The target is a bacterial PilZ domain-containing protein.

Target sequence: MSVERRQQDRKVLSLKAELVSGKRRYSCFIKNLTAAGAYIETVPSSVPMELSPQSKVELTFQTSAGKVLNLPGVVKWSSADSKSVSRCTNCLGIEILVQSSGLKEFLKTLP

Starting minibinder sequence: NSYASSGSRLAREQFEAVRKSPRLRRAHRKLFSSESDREAARYARILERLFRRRGREEIAENLRVIARRILASQ

Computed backbone of the complex, before any changes:
Amino acid sequence: MSVERRQQDRKVLSLKAELVSGKRRYSCFIKNLTAAGAYIETVPSSVPMELSPQSKVELTFQTSAGKVLNLPGVVKWSSADSKSVSRCTNCLGIEILVQSSGLKEFLKTLP
Amino acid sequence: NSYASSGSRLAREQFEAVRKSPRLRRAHRKLFSSESDREAARYARILERLFRRRGREEIAENLRVIARRILASQ
């Protein structure tokens, strides 16, 4: 019991989220999150992702308490594997523009 | 899989360590303000080394994997 819980707790953060840019929505997983920014990996899709550095985005996810957090941000860097059929095709760094108390509360109360 | 995330303990521990260390805080800010994947990977590796020196092996390994994934786009 405790060993399994510790192994799961120690695995990489993988928080289901949506990255929103204008009319487009990209399903993604947040793999690292701080008050300053987020590292995300997109779910592979048949729809091409067209987000370049400086794109304004909103990162949206639901907390364990059911509250929805919307984090306005800017794409600062992106890595795309356009030559591969790999499972991870886009990795992005998002700078969070507004440090909200909601985000800080979420990070402090993670189980 | 409820909305409780995998790896939440590591994320919480990282948040607390960054709060207490100006050096970690600055390096994390640099990671997410980088303007190229090469620069971002560099700061991810810097963070890896900083956390490893502090005995935080699992956080360090997470950052090493991130650095490698950033550079895997060719």

All structures and binding outcomes here are computed predictions, not measurements.

Trial 1 makes E16A in the binder's first helix, where the glutamate only grazes target K108. Introduced into the binder, E16A gives a predicted affinity that is compromised. The alanine holds no steady contact, and binder R19 now lies close to K108. The glutamate may have been offsetting these two positive charges. The starting design remains the parent sequence.

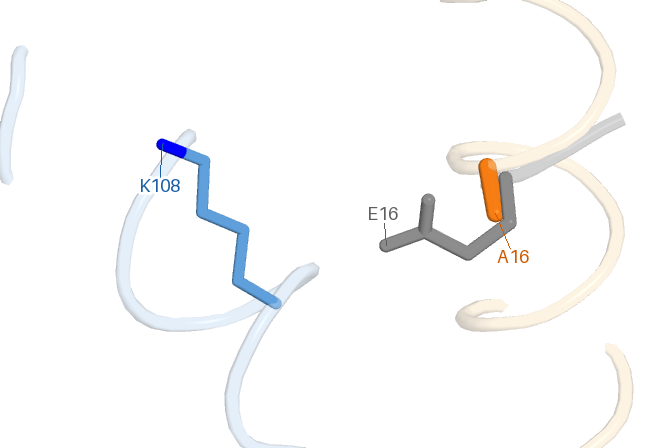
E16A beside target K108, with the old side chain in gray, the new one in orange and target residues in blue. These views use one predicted model apiece and draw its polar contacts as dashes; a bond that most other predictions lack is treated as absent in the text.

Trial 2 makes F32Y in the second helix, where the phenylalanine packs against target A36, G37, A38 and Y39. Compared with the parent sequence, the variant is predicted to bind tighter. The tyrosine keeps that packing, adds target W77 and G93, and hydrogen bonds to target N32 and the backbone of Y39, although binder N62 loses its own bond to N32. The site appears to suit an aromatic ring with a polar tip. F32Y is carried forward.

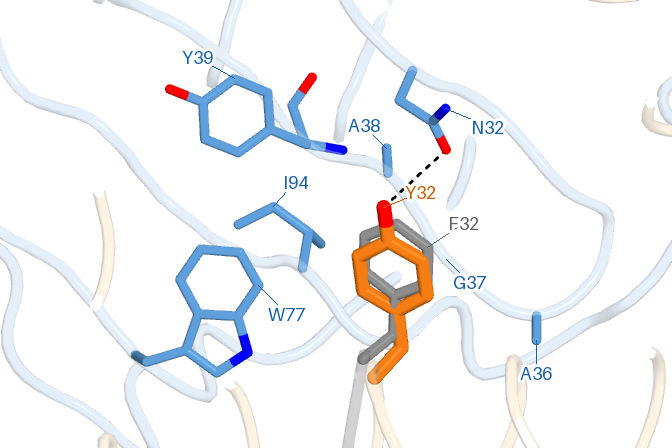
F32Y among target N32, A36, G37, A38, Y39 and W77.

Trial 3 replaces that tyrosine, with its broad packing and hydrogen bonds, through Y32V. Set against the parent sequence, the variant is a far weaker binder in the prediction. Valine touches only target G37 and A38, and is probably too short to fill the site. Y32 stays.

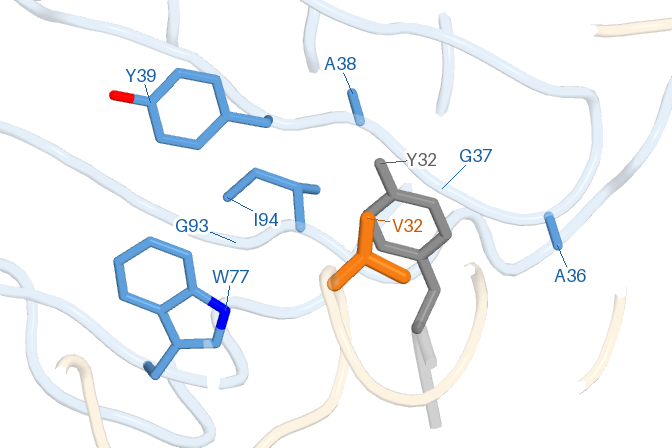
Y32V with target A36, G37, A38, Y39 and W77.

Trial 4 makes D37N in the third helix, where the aspartate brushes target W77 and S78. The variant is predicted to bind more avidly than the parent sequence. The asparagine hydrogen bonds to the backbone of S78, and binder R69 gains a backbone hydrogen bond with target S79. An amide can donate a hydrogen bond where a carboxylate cannot, which may explain the gain. D37N joins the parent sequence.

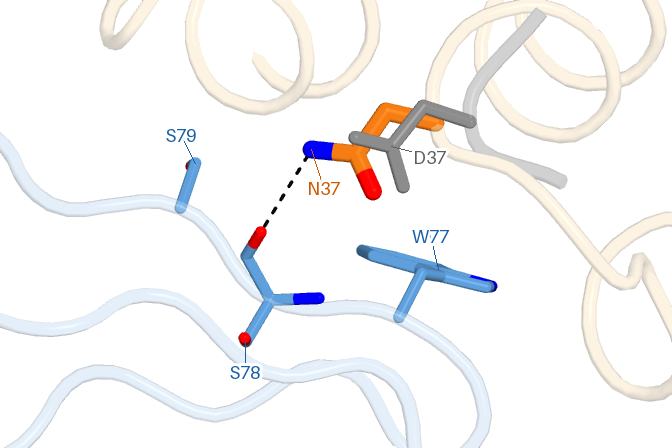
D37N next to target W77, S78 and S79.

Trial 5 combines F15M and L63Q. Binder F15 rests on target K104, L107 and K108, while L63, in the fourth helix, hardly reaches target N32. Modeled together, the changes appear to leave binding unaffected. The pose shifts, the methionine packs on target L33, L107 and L110, and the glutamine stays marginal. Contacts gained and lost elsewhere may cancel out. Neither change is kept.

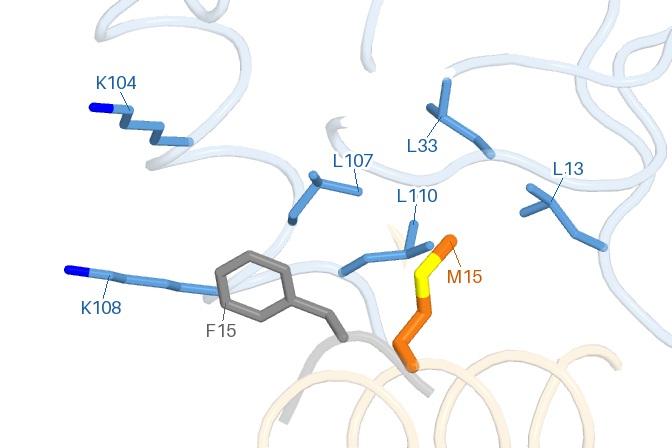
F15M with target L33, K104, L107, K108 and L110.

Trial 6 pairs R9S with E58S. Binder R9 grazes target P111, and E58 packs against target K11 and forms a salt bridge with it. The pair is neutral with respect to predicted affinity. S9 makes a backbone-to-backbone hydrogen bond with P111, while S58 only skims target Q7 and Q8. A new salt bridge from binder E13 to target R10 may make up for the lost one. The parent sequence stands.

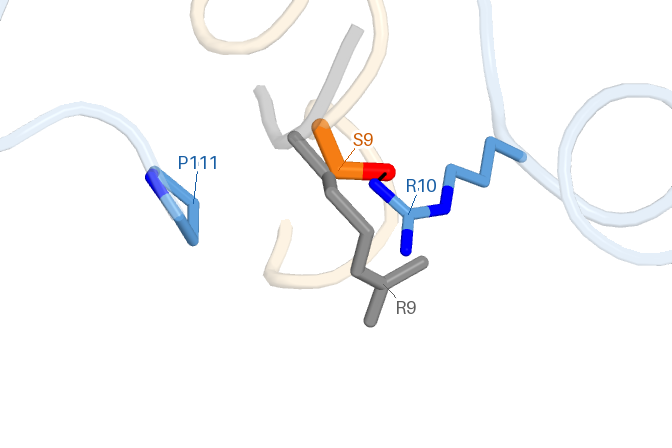
R9S near target R10 and P111.

Trial 7 makes S5V in the binder's short strand and R56P in a loop. Neither old residue has a steady target contact. Introduced together, the changes give an improved predicted affinity. The valine packs on target L15, and the proline lightly touches target R10. Binder A4 and S6 gain backbone hydrogen bonds with target K16 and S14, respectively, while E58 loses K11. Valine favors strands and could steady this pairing, but the proline's share cannot be separated out. Both changes are carried forward.

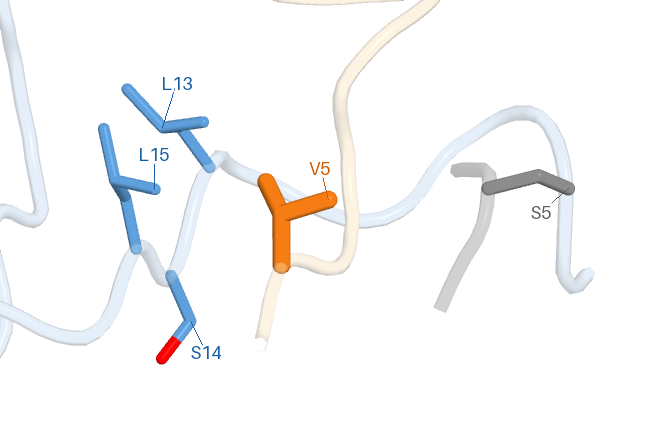
S5V beside target L13, S14 and L15, with the old binder laid onto the new pose.

Trial 8 makes Y32I, removing the ring that lies against target A36 to Y39, W77 and G93. The variant is predicted to bind far more weakly than the parent sequence. Isoleucine packs on G37, A38 and Y39 and makes a backbone hydrogen bond with W77, but the tyrosine's hydrogen bonds vanish and the pose shifts. A branched hydrophobic group seems a poor stand-in for the flat ring, and Y32 is retained.

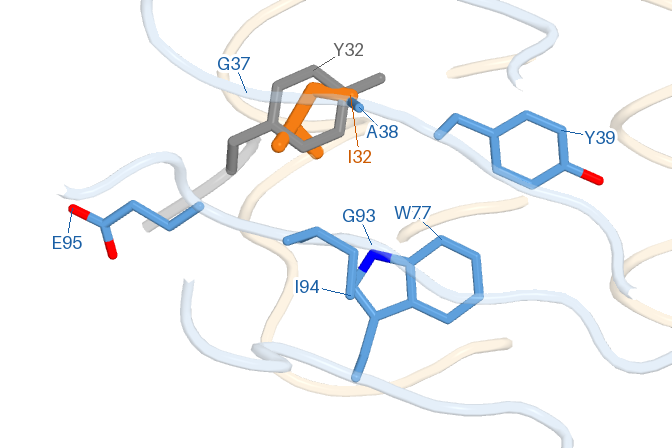
Y32I among target G37, A38, Y39, W77 and G93.

Trial 9 makes R29Y in the second helix, where the arginine has only a glancing contact with target A36. Set against the parent sequence, the variant is predicted to be a much weaker binder. The tyrosine just reaches target E95, and distant binder A4 loses its hold on target K16. The local contacts do not explain so large a drop. R29 stays.

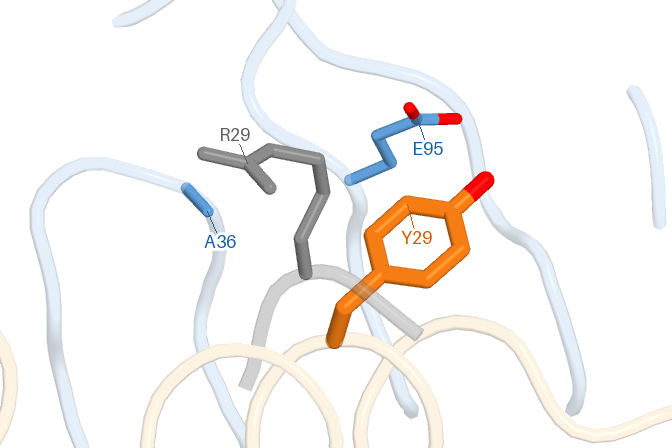
R29Y with target A36 and E95.

Trial 10 combines L31V and Y32S. Binder L31 packs on target W77 and makes a backbone hydrogen bond with it, while Y32 fills the site around target G37. The variant is expected to bind far less avidly than the parent sequence. No reliable bound arrangement emerges, so there are no new contacts to read. Losing the ring is a plausible cause, though L31V may contribute. Both changes are dropped.

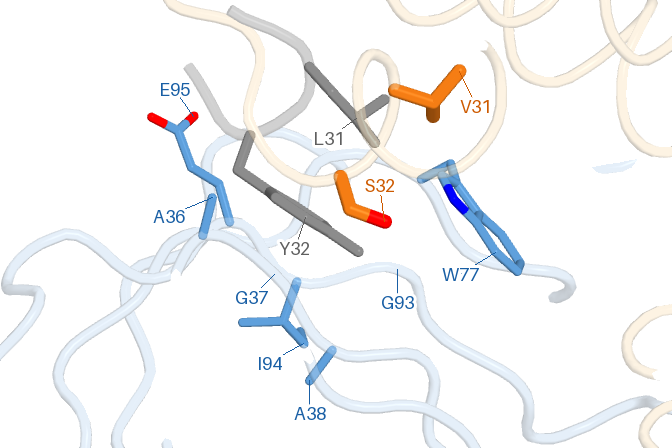
Y32S and L31V with target A36, G37, A38, W77 and G93.

Trial 11 makes R29E, reversing the charge of the residue that brushes target A36. As modeled, the change appears to impair binding. The glutamate brushes A36 too, but binder E35 loses its salt bridge to target K76. Both replacements remove a positive charge, so that charge may matter, although no direct contact shows it. The parent sequence keeps R29.

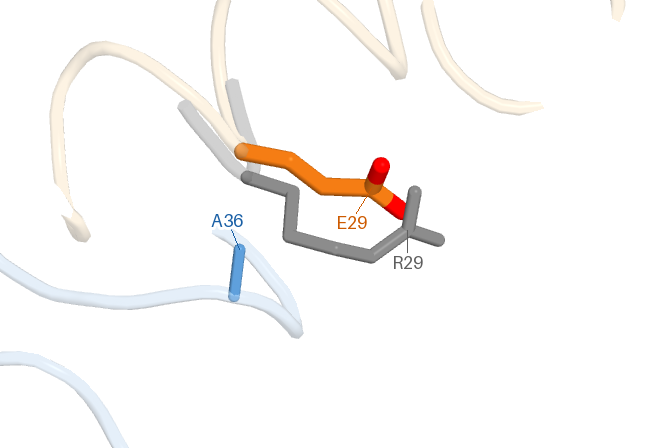
R29E beside target A36.

Trial 12 makes R9K. In the current parent sequence, this arginine packs on target D9 and shares a backbone hydrogen bond with target P111. The substitution is neutral for predicted affinity. The lysine only skims target R10 and P111, suggesting that the arginine's contacts add little. The change is not adopted.

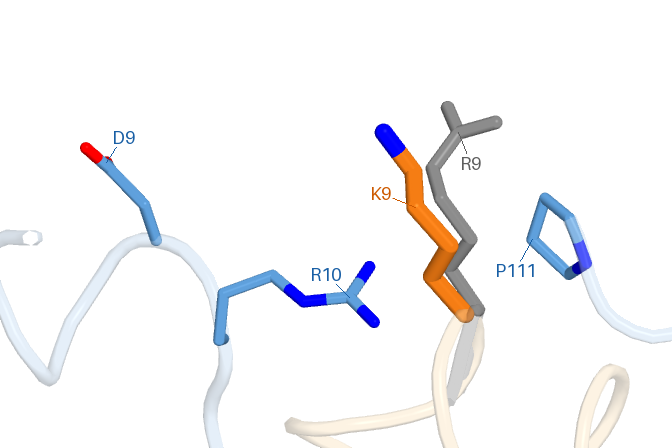
R9K near target D9, R10 and P111.

Trial 13 makes F15W, where the phenylalanine lies on target L107 and K108. Introduced into the binder, F15W gives a predicted affinity that is conserved. Tryptophan covers the same two residues, so its extra bulk apparently finds nothing more to grip. F15 stays.

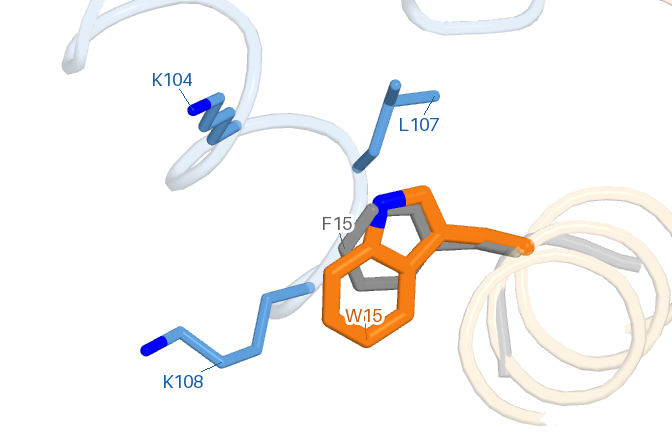
F15W against target K104, L107 and K108.

Trial 14 makes Y32N, putting a small amide in place of the tyrosine that packs around target G37 and bonds to target N32 and Y39. The variant is predicted to bind far more weakly than the parent sequence. The model cannot place it on the target with confidence. Hydrogen-bonding ability without the ring's reach and surface seems insufficient, and the tyrosine remains.

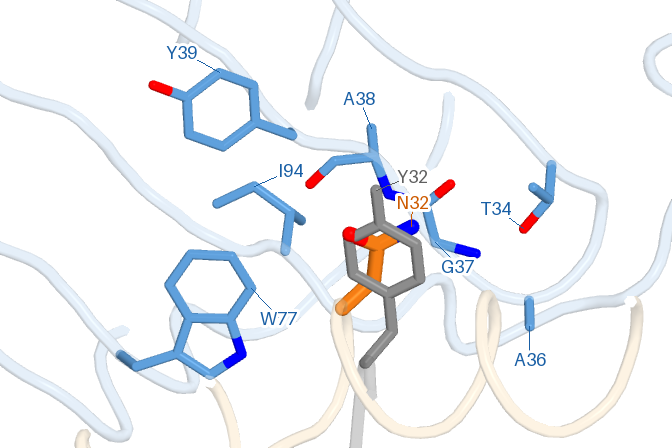
Y32N with target A36, G37, A38, Y39 and W77, the variant laid onto the earlier design's pose.

Trial 15 pairs F15Y with L63I, changing the ring on target L107 and K108 and the leucine that grazes target N32. Set against the parent sequence, the variant is an equivalent binder in the prediction. The tyrosine preserves the packing, and the isoleucine has no lasting contact. Both positions appear tolerant, and neither change is kept.

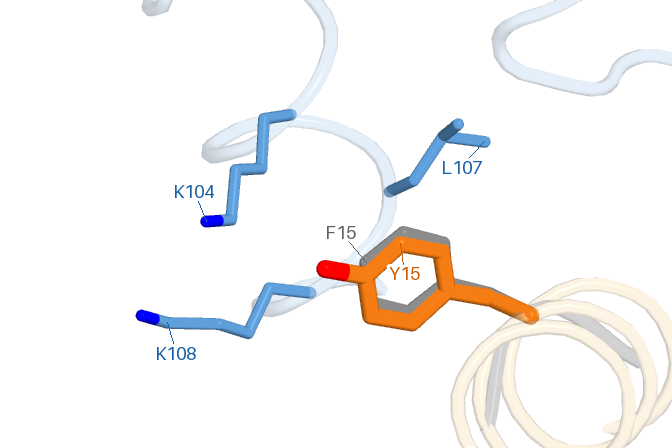
F15Y against target K104, L107 and K108.

Trial 16 makes A11F in the first helix, where the alanine packs on target L13. The variant is expected to bind about as well as the parent sequence. The phenylalanine spreads across target L13, S14, L15, N32, L33 and L110, while binder S8, L10 and Y32 each give up a contact. Making room for the ring may cost what it gains. A11 stays.

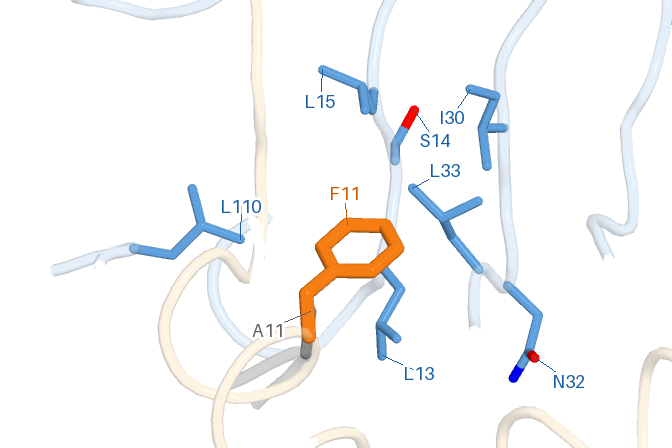
A11F among target L13, S14, L15, N32, L33 and L110.

Trial 17 combines E16K and S34G. Binder E16 grazes target K108, and S34, in a loop, brushes target K76 and W77. Modeled together, the changes appear to impair binding severely. The lysine has no steady contact, the glycine stays peripheral, and binder L31 loses its packing on W77. Binder R19 again lies near K108, as with E16A. Charge repulsion and a looser loop are both plausible causes, and this trial cannot separate them. Neither change is kept.

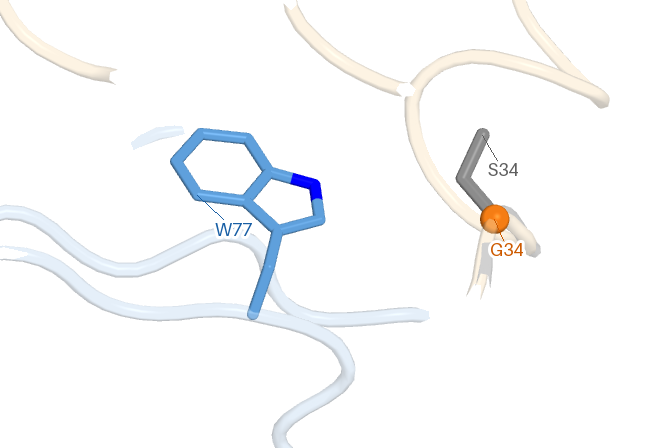
S34G beside target W77.

The best design is the parent sequence from trial 7, carrying S5V, F32Y, D37N and R56P. It is predicted to bind far better than the starting design, with a confidently modeled interface.

Final sequence: NSYAVSGSRLAREQFEAVRKSPRLRRAHRKLYSSESNREAARYARILERLFRRRGPEEIAENLRVIARRILASQ

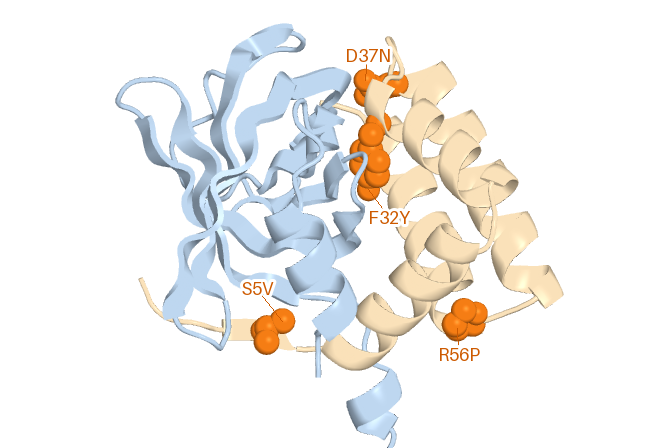
The final complex, with the target in pale blue, the binder in pale orange and side chains that differ from the start as orange spheres.

The predictions favor, above all, a tyrosine at binder position 32, packed against target A36 to Y39, W77 and G93 and hydrogen bonded to target N32 and Y39. They prefer asparagine to aspartate at binder position 37, facing the backbone of target S78. They also favor a short strand paired with target S14 to K16, with valine at binder position 5 resting on L15, though V5 was only tested together with P56. Binder L31, A40 and I70 supply nonpolar packing on target W77, and E13, E35, E58 and R69 supply salt bridges, but their individual contributions were not isolated.

Binder position 15 accepts the large hydrophobic and aromatic side chains tried against target L107, and positions 9, 11 and 63 show latitude without predicted gain. The predictions argue against small or branched residues at position 32, and against replacing E16 or R29, even though those two scarcely touch the target.